Interviewer: How does the starting nanobody sit on its target, a dinitrogenase iron-molybdenum cofactor protein from Candidatus Altarchaeota?

The target, possibly a single domain, is: MKIVVSTTNGGLEDSVCPVFGRCQRHTVIECSENEIKDTYVEDNPGFAAGGGAGIRAAQFIIDKQVDAVISGNFGPNAAAVLTQAGVKMILYQGLVKDAVEKYLDGKLNSVDAPTVDDHFGRGRHGFGGRRGQTSWR

The starting nanobody is: EVQLQASGGGLVQAGGSLRLSCAASRSIAGLLMLGWYRQAPGKQRELVASILKGGRTHYPDSVKGRFAISRDNAENTVYLQMNSLKPEDTAVYYCNTVNRDLEIFWGQGTQVTVSS

Backbone model:
Amino acid sequence: MKIVVSTTNGGLEDSVCPVFGRCQRHTVIECSENEIKDTYVEDNPGFAAGGGAGIRAAQFIIDKQVDAVISGNFGPNAAAVLTQAGVKMILYQGLVKDAVEKYLDGKLNSVDAPTVDDHFGRGRHGFGGRRGQTSWR
Amino acid sequence: EVQLQASGGGLVQAGGSLRLSCAASRSIAGLLMLGWYRQAPGKQRELVASILKGGRTHYPDSVKGRFAISRDNAENTVYLQMNSLKPEDTAVYYCNTVNRDLEIFWGQGTQVTVSS
């Protein structure tokens, strides 16, 4: 099982980032049998992006086949994409280590994304299929 | 600017099966993921199936084991096989595509009605 925690500096002693995609690094935690087996830190590709930080962070999560993401909050567009990808989203404030231990103990619940239509980017709505391209920006 | 054409909806008795199709106007082979959603009257739209580029699928508990998403890259088509249908599955069903830039394109809905 692979868990990513949004973090500034990274590591188990760091704090969980308040908003997914907005902090400098991801702390990656690999678990088996409800135990932490490995922890490492990677740069968040969304941090330097300016616009679209949540999108680029979400793409990283999906490409790495992450099972759960822990952050203080998730923007609606990132939440929609992570939900479709089957990634659990966990809200937490506090230390990374505490968040992961509570999650492995079954004491934290995933949240569901709010319903999101296709209005991202250019203000387009509906289920027409005739619209032009929409983008995350 | 992918155009998506969903089809295959209709009226079916409880316990029956139905296969939905969603044809894309462009290649789906490079897309990040594809999905099926549904919306019943007075309810919010909900995800019922997704398939990622690597083949990993996801289903909510309400349909797990009964619904199966698949794709045919040669025909640019994504499918939803719905088995053991229940009246609670009655809804308008929508497909979408999500590309590598996380742009989302939606098809028009197709009505599925499951009678008791």
């Amino acid at each position: 099982m692979k868990i990513v925690v949004s973090t500034t500096n990274g590591g188990l002693e760091d704090s969980v980032c308040p908003v997914f995609g907005r902090c400098q690094r991801h702390t990656v935690i690999e678990c088996s049998e409800n135990e932490i087996k490995d922890t490492y830190v990677e740069d968040n590709p969304g941090f330097a992006a300016g616009g679209g930080a949540g999108i680029r962070a979400a793409q990283f999560i999906i490409d790495k086949q992450v099972d759960a993401v822990i952050s203080g909050n998730f923007g609606p567009n990132a939440a929609a994409v992570l939900t479709q990808a089957g990634v659990k989203m966990i809200l937490y404030q506090g230390l990374v280590k505490d968040a992961v231990e509570k999650y492995l103990d079954g004491k934290l619940n995933s949240v569901d994304a709010p319903t999101v239509d296709d209005h991202f980017g250019r203000g387009r709505h509906g289920f027409g299929g005739r619209r032009g391209q929409t983008s995350w920006r | 600017e992918v155009q998506l054409q969903a089809s295959g909806g209709g009226l079916v008795q409880a316990g029956g099966s139905l296969r939905l199709s969603c044809a894309a106007s462009r290649s789906i082979a490079g897309l990040l993921m594809l999905g099926w959603y549904r919306q019943a009257p007075g309810k919010q739209r909900e995800l019922v199936a997704s398939i990622l580029k690597g083949g990993r699928t996801h289903y909510p508990d309400s349909v797990k084991g009964r619904f199966a998403i698949s794709r045919d890259n040669a025909e640019n088509t994504v499918y939803l096989q719905m088995n053991s249908l229940k009246p609670e599955d009655t809804a308008v069903y929508y497909c979408n595509t999500v590309n590598r830039d996380l742009e989302i394109f939606w098809g028009q809905g197709t009505q599925v009605t499951v009678s008791s």

Designer: All structures and binding effects here are computed predictions, not laboratory measurements. Numbering runs sequentially along each chain, without an antibody scheme.

The binder surrounds target Q84, hydrogen bonding to it through Y37, S50 and N96 and resting L47 against it. Binder L32 and M33 in CDR1, L52 in CDR2 and L102 in CDR3 cover the helical target residues I55, I62, V81 and A85. Binder R56 and R100 form salt bridges with target D67 and D63, respectively.

Interviewer: What happens if the binder takes L to S at position 34, V to T at position 98 and L to V at position 102?

Designer: Predicted affinity is far lower, and no reliable pose emerges. Binder L102 lies against target I55 and V81, which a shorter valine may struggle to reach. The other mutations add polarity near target Q84, and their effects cannot be separated.

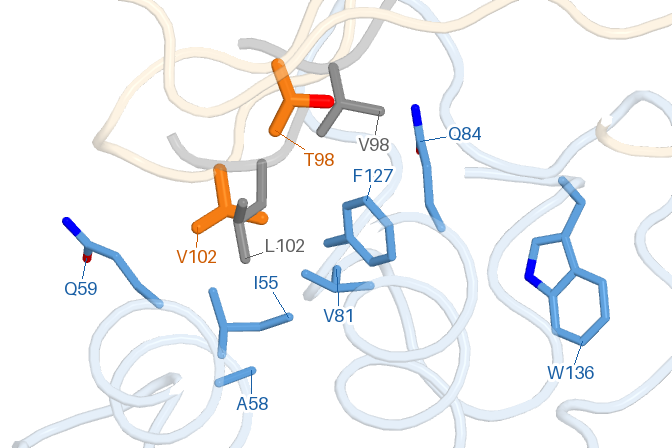
Binder V102 and T98 near target I55, V81 and Q84, with old side chains gray, new ones orange and target residues blue. Throughout, dashed lines are the polar contacts of just the one model drawn; some don't hold up in repeat predictions, and the text doesn't count them.

Interviewer: What about M to Y at position 33 with R to Y at position 100?

Designer: This mutant scores far below the start and cannot be placed confidently. Tyrosine may crowd target V81, Q84 and A85 where flexible methionine fits, and at binder position 100 it lacks the charge to pair with target D63.

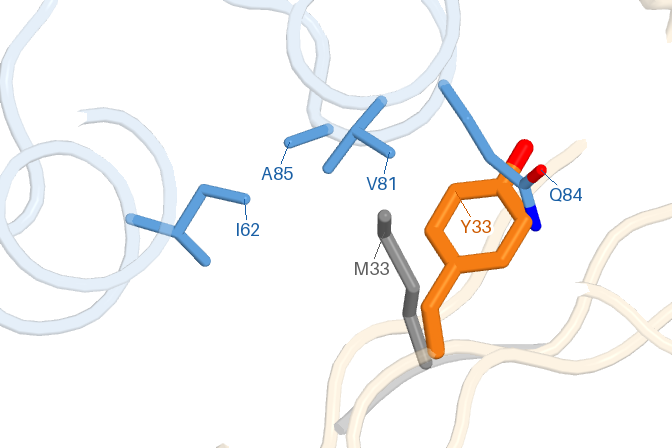
M to Y at position 33, overlaid on the earlier pose, beside target V81, Q84 and A85.

Interviewer: And G to S at position 35, E to I at position 103 and F to V at position 105?

Designer: The modelled interaction gets much weaker, leaving the pose uncertain. The contacts explain little: binder G35 only grazes target Q84, and the other two have no consistent partner.

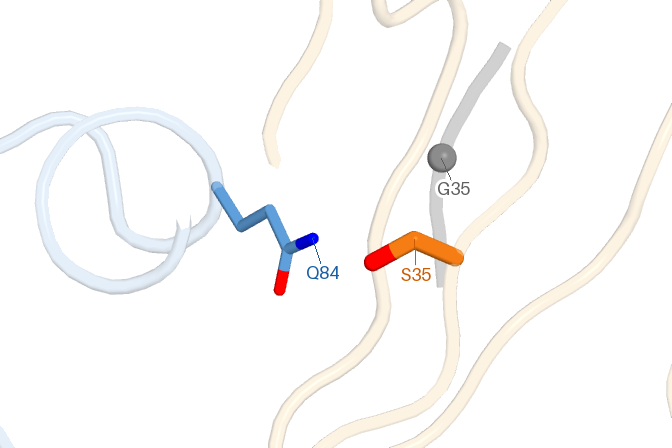
G to S at position 35, beside target Q84.

Interviewer: How about L to E at position 31, M to L at position 33 and L to H at position 34?

Designer: Predicted affinity is higher, making this the best design so far, and all three CDR1 mutations carry forward. L33 keeps target Q84 and A85 but gives up V81, while E31 and H34 contact little or nothing, like their predecessors. The binder shifts, bringing its V98 onto target V81, its L102 onto A58 and its R56 into a hydrogen bond with Q65. That reseating may explain the gain, though no single mutation can be credited.

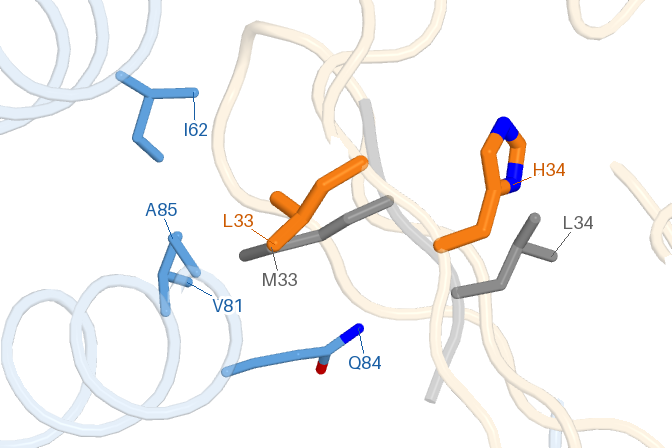
New binder residues L33 and H34 near target V81, Q84 and A85.

Interviewer: From there, what do R to N at position 56, H to W at position 58 and N to L at position 96 do?

Designer: They are predicted to destabilize the complex greatly, with no dependable pose. Asparagine cannot replace the salt bridge to target D67, leucine's side chain cannot hydrogen bond to target Q84, and tryptophan may be too bulky against target G86.

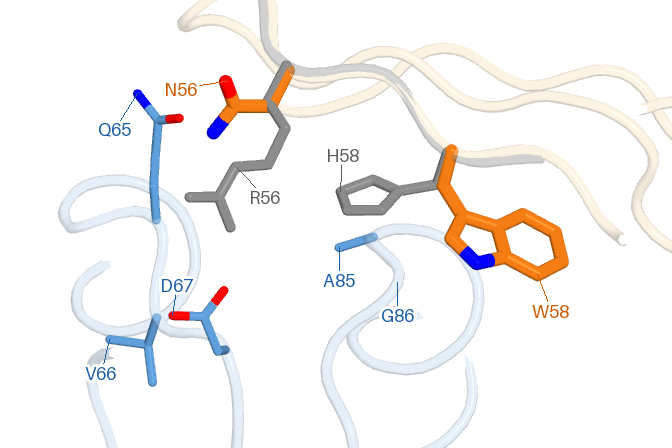
New binder residues W58 and N56, overlaid on the earlier pose, near target Q65, D67 and G86.

Interviewer: What about L to A at both positions 32 and 33?

Designer: That scores far below the best design so far, and its placement is unresolved. These leucines cover target I62, Q84 and A85, and alanine's methyl group probably buries too little of that surface.

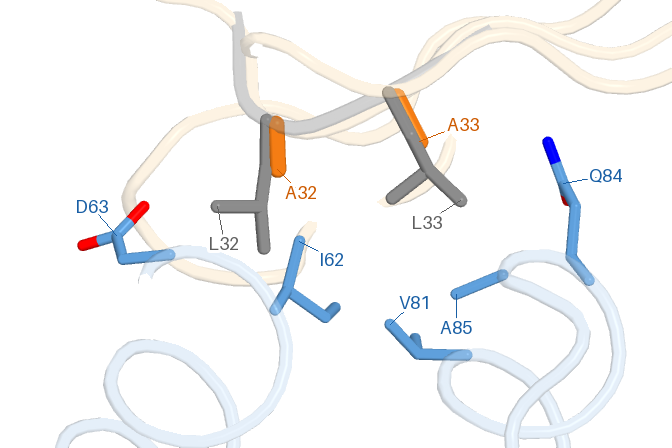
Alanines at binder positions 32 and 33, overlaid on the earlier pose, near target I62, Q84 and A85.

Interviewer: And L to Y at position 102 with F to V at position 105?

Designer: Predicted affinity is much lower. Y102 keeps target I55 but trades A58 and V81 for the target's R56 and Q59, while V105 loses target G128. The binder moves, pulling its L32 off target I62 and its L33 off A85. The ring may be too large for leucine's niche.

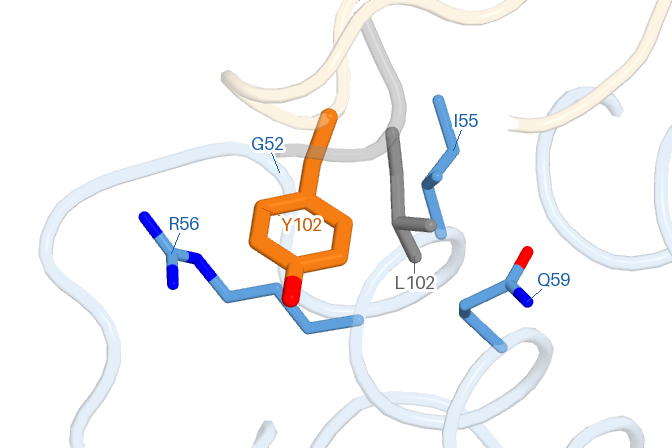
L to Y at position 102 near target I55, R56 and Q59, with the old binder overlaid on the new pose.

Interviewer: How do G to S at position 54, R to Q at position 56 and F to Y at position 105 fare?

Designer: The modelled interaction becomes far weaker. Binder Q56 only brushes target Q65, losing arginine's hydrogen bonds there and its salt bridge to D67, a plausible cause. S54 stays marginal, Y105 leaves target G128, and binder R100 loses its backbone hydrogen bond to target Q59.

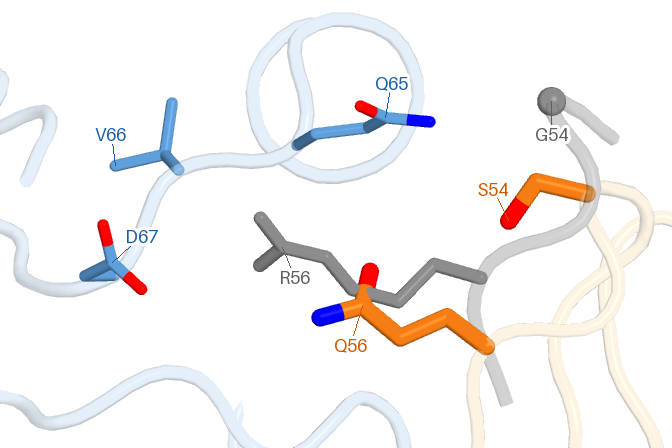
New binder residues Q56 and S54 near target Q65, V66 and D67.

Interviewer: What of D to Y at position 101 with I to L at position 104?

Designer: The pair scores far below the best design so far. Y101 makes fuller contact with target I55, and L104 still just skims target V81. However, the pose changes, breaking the salt bridge from binder R100 to target D63 and a hydrogen bond from binder R56 to target Q65. The added packing apparently cannot compensate.

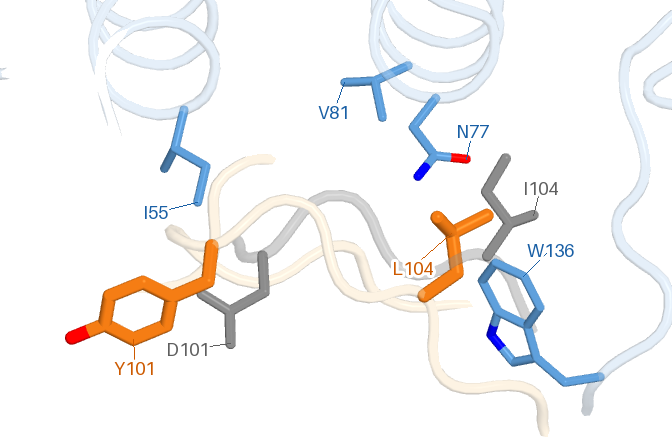
New binder residues L104 and Y101 near target I55, N77 and V81.

Interviewer: And R to I at position 56 with H to Y at position 58?

Designer: Predicted affinity is far lower, with no trustworthy pose. Isoleucine's side chain offers neither hydrogen bonds for target Q65 nor charge for D67. Tyrosine may also fit less well than histidine against target G86.

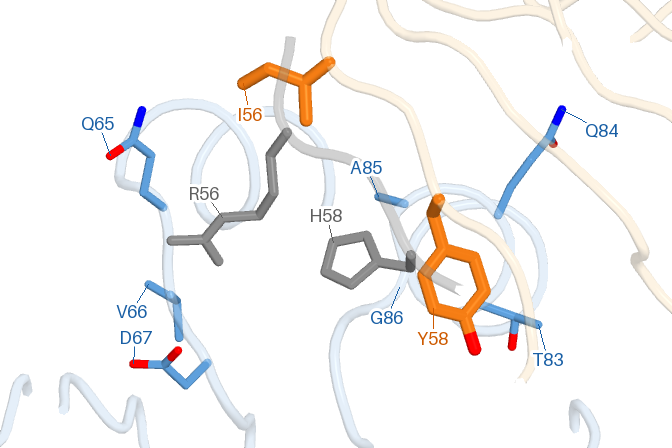
New binder residues Y58 and I56 near target Q65, D67 and G86.

Interviewer: What about L to A at position 52 with D to N at position 101?

Designer: The modelled interaction gets stronger, so both mutations join the best design so far. Where L52 rests on target I62 and A85, A52 hardly reaches I62, and position 101 still only grazes target I55. The binder resettles, its R56 exchanging a hydrogen bond to target Q65 for one to the backbone of V66. A smaller side chain may allow that movement, though removing a negative charge could also matter.

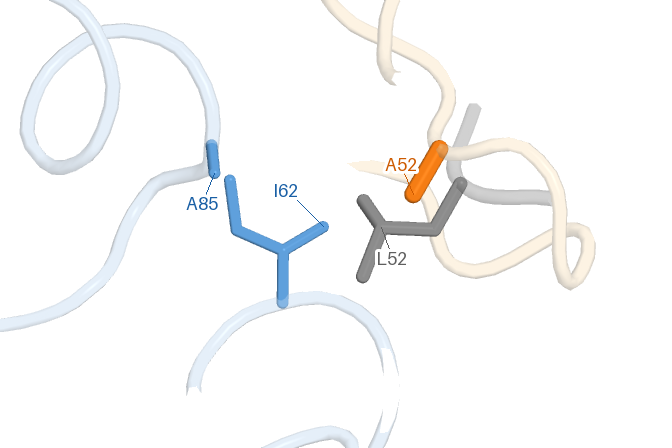
L to A at position 52, beside target I62 and A85.

Interviewer: On that design, what do L to D at position 33 and S to T at position 50 do?

Designer: They are predicted to destabilize the complex severely, and no clear pose remains. Aspartate puts a charge where leucine covers target Q84 and A85, which is probably costly to bury. Threonine keeps a hydroxyl, but its extra methyl may disturb the hydrogen bond to the target's Q84 backbone.

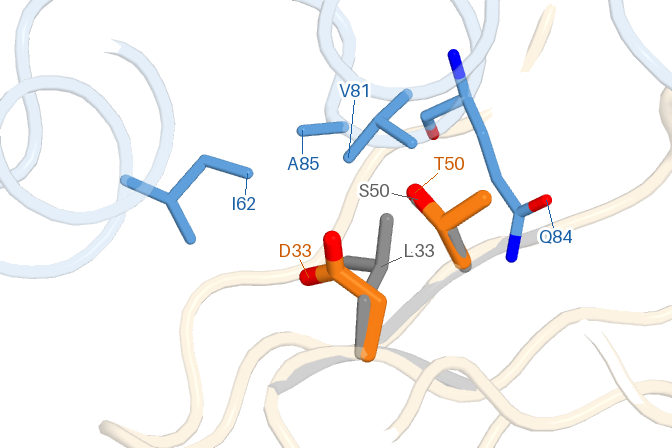
New binder residues D33 and T50, overlaid on the earlier pose, near target Q84 and A85.

Interviewer: And S to V at position 50, G to P at position 54 and N to D at position 101?

Designer: This mutant scores far below the best design so far and lacks a convincing pose. Valine removes the hydroxyl that bonds to target Q84, and proline may distort CDR2 near target Q65. The restored aspartate's share is unknown.

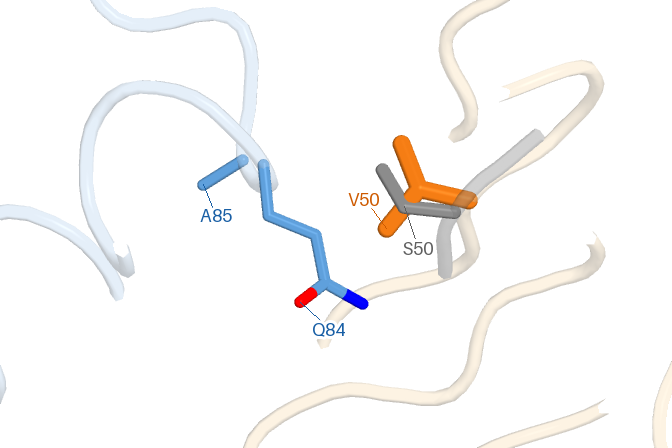
S to V at position 50, beside target Q84 and A85.

Interviewer: How about L to T at position 33 with A to P at position 52?

Designer: Predicted affinity is much lower. T33 holds target Q84 but loses A85, which P52 now touches. The binder shifts, and its R56 lets go of the target's V66 backbone. Either reduced hydrophobic cover or a stiffer CDR2 could be responsible.

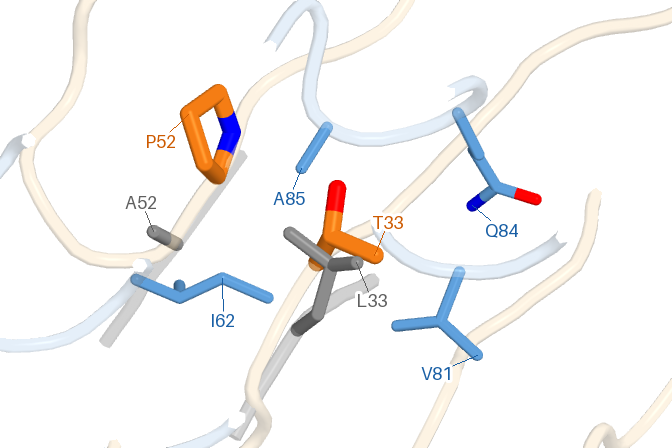
New binder residues T33 and P52 near target I62, Q84 and A85.

Interviewer: What follows from G to M at position 54, R to Y at position 56 and I to V at position 104?

Designer: The modelled interaction gets far weaker. M54 reaches target D63 and V104 stays peripheral. Y56 leans on target Q65 without arginine's hydrogen bonds to the target backbone or its salt bridge to D67. As the pose moves, binder R100 also loses its hydrogen bond to target Q59. Packing seems a poor substitute for these polar links.

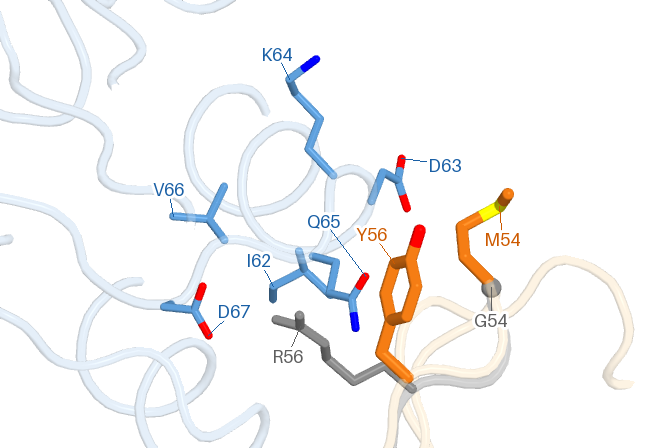
New binder residues Y56 and M54 near target D63, Q65 and D67.

Interviewer: And N to R at position 101, L to F at position 102 and F to I at position 105?

Designer: Together they are predicted to destabilize the complex greatly. F102 leaves target A58 and V81 and sits on the target's I55 and R56, while R101 and I105 find no steady partner. The displaced binder loses its L32 contact with target I62 and its salt bridge to D67. This resembles the Y102 mutant, suggesting that a ring fits poorly here, although both mutants also replace F105.

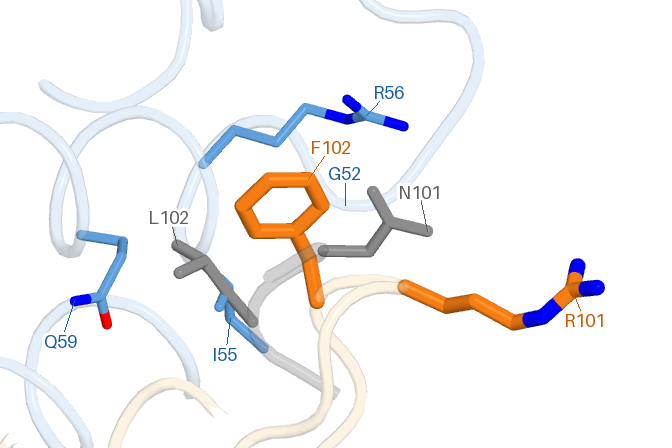
New binder residues F102 and R101 near target I55, R56 and Q59, with the old binder overlaid on the new pose.

Interviewer: Which design is best overall?

Designer: The one combining L to E at position 31, M to L at position 33, L to H at position 34, L to A at position 52 and D to N at position 101. It scores far above the start, with a confidently predicted interface.

Its sequence is: EVQLQASGGGLVQAGGSLRLSCAASRSIAGELLHGWYRQAPGKQRELVASIAKGGRTHYPDSVKGRFAISRDNAENTVYLQMNSLKPEDTAVYYCNTVNRNLEIFWGQGTQVTVSS

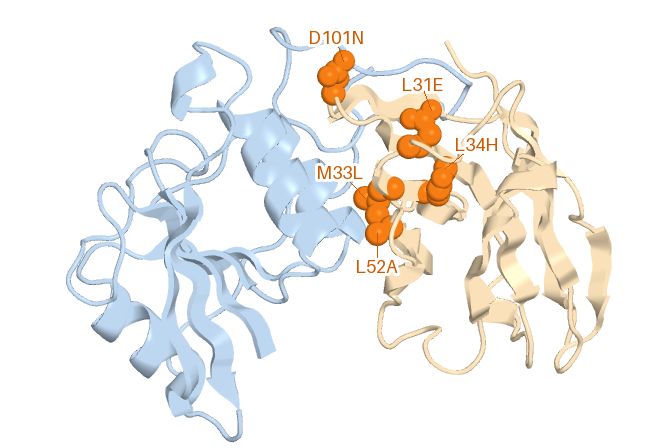
The final complex, with the target pale blue, the binder pale orange and side chains that differ from the start as orange spheres.

Interviewer: So what does this target want from a binder?

Designer: The predictions favor medium-sized aliphatic side chains on its helices: binder L32 on target I62, L33 on Q84 and A85, V98 on V81, and L102 on I55, A58 and V81. They favor keeping binder Y37, S50 and N96 as hydrogen bonding partners for target Q84, and arginines at binder positions 56 and 100 for target D67 and D63. A small residue is acceptable at position 52.

Since the mutations come in groups, lessons about single positions are inferences. Still, the predictions argue against rings at binder position 102, tiny, polar or aromatic replacements at 33, branching at 50, prolines at 52 or 54, and new packing that costs either salt bridge.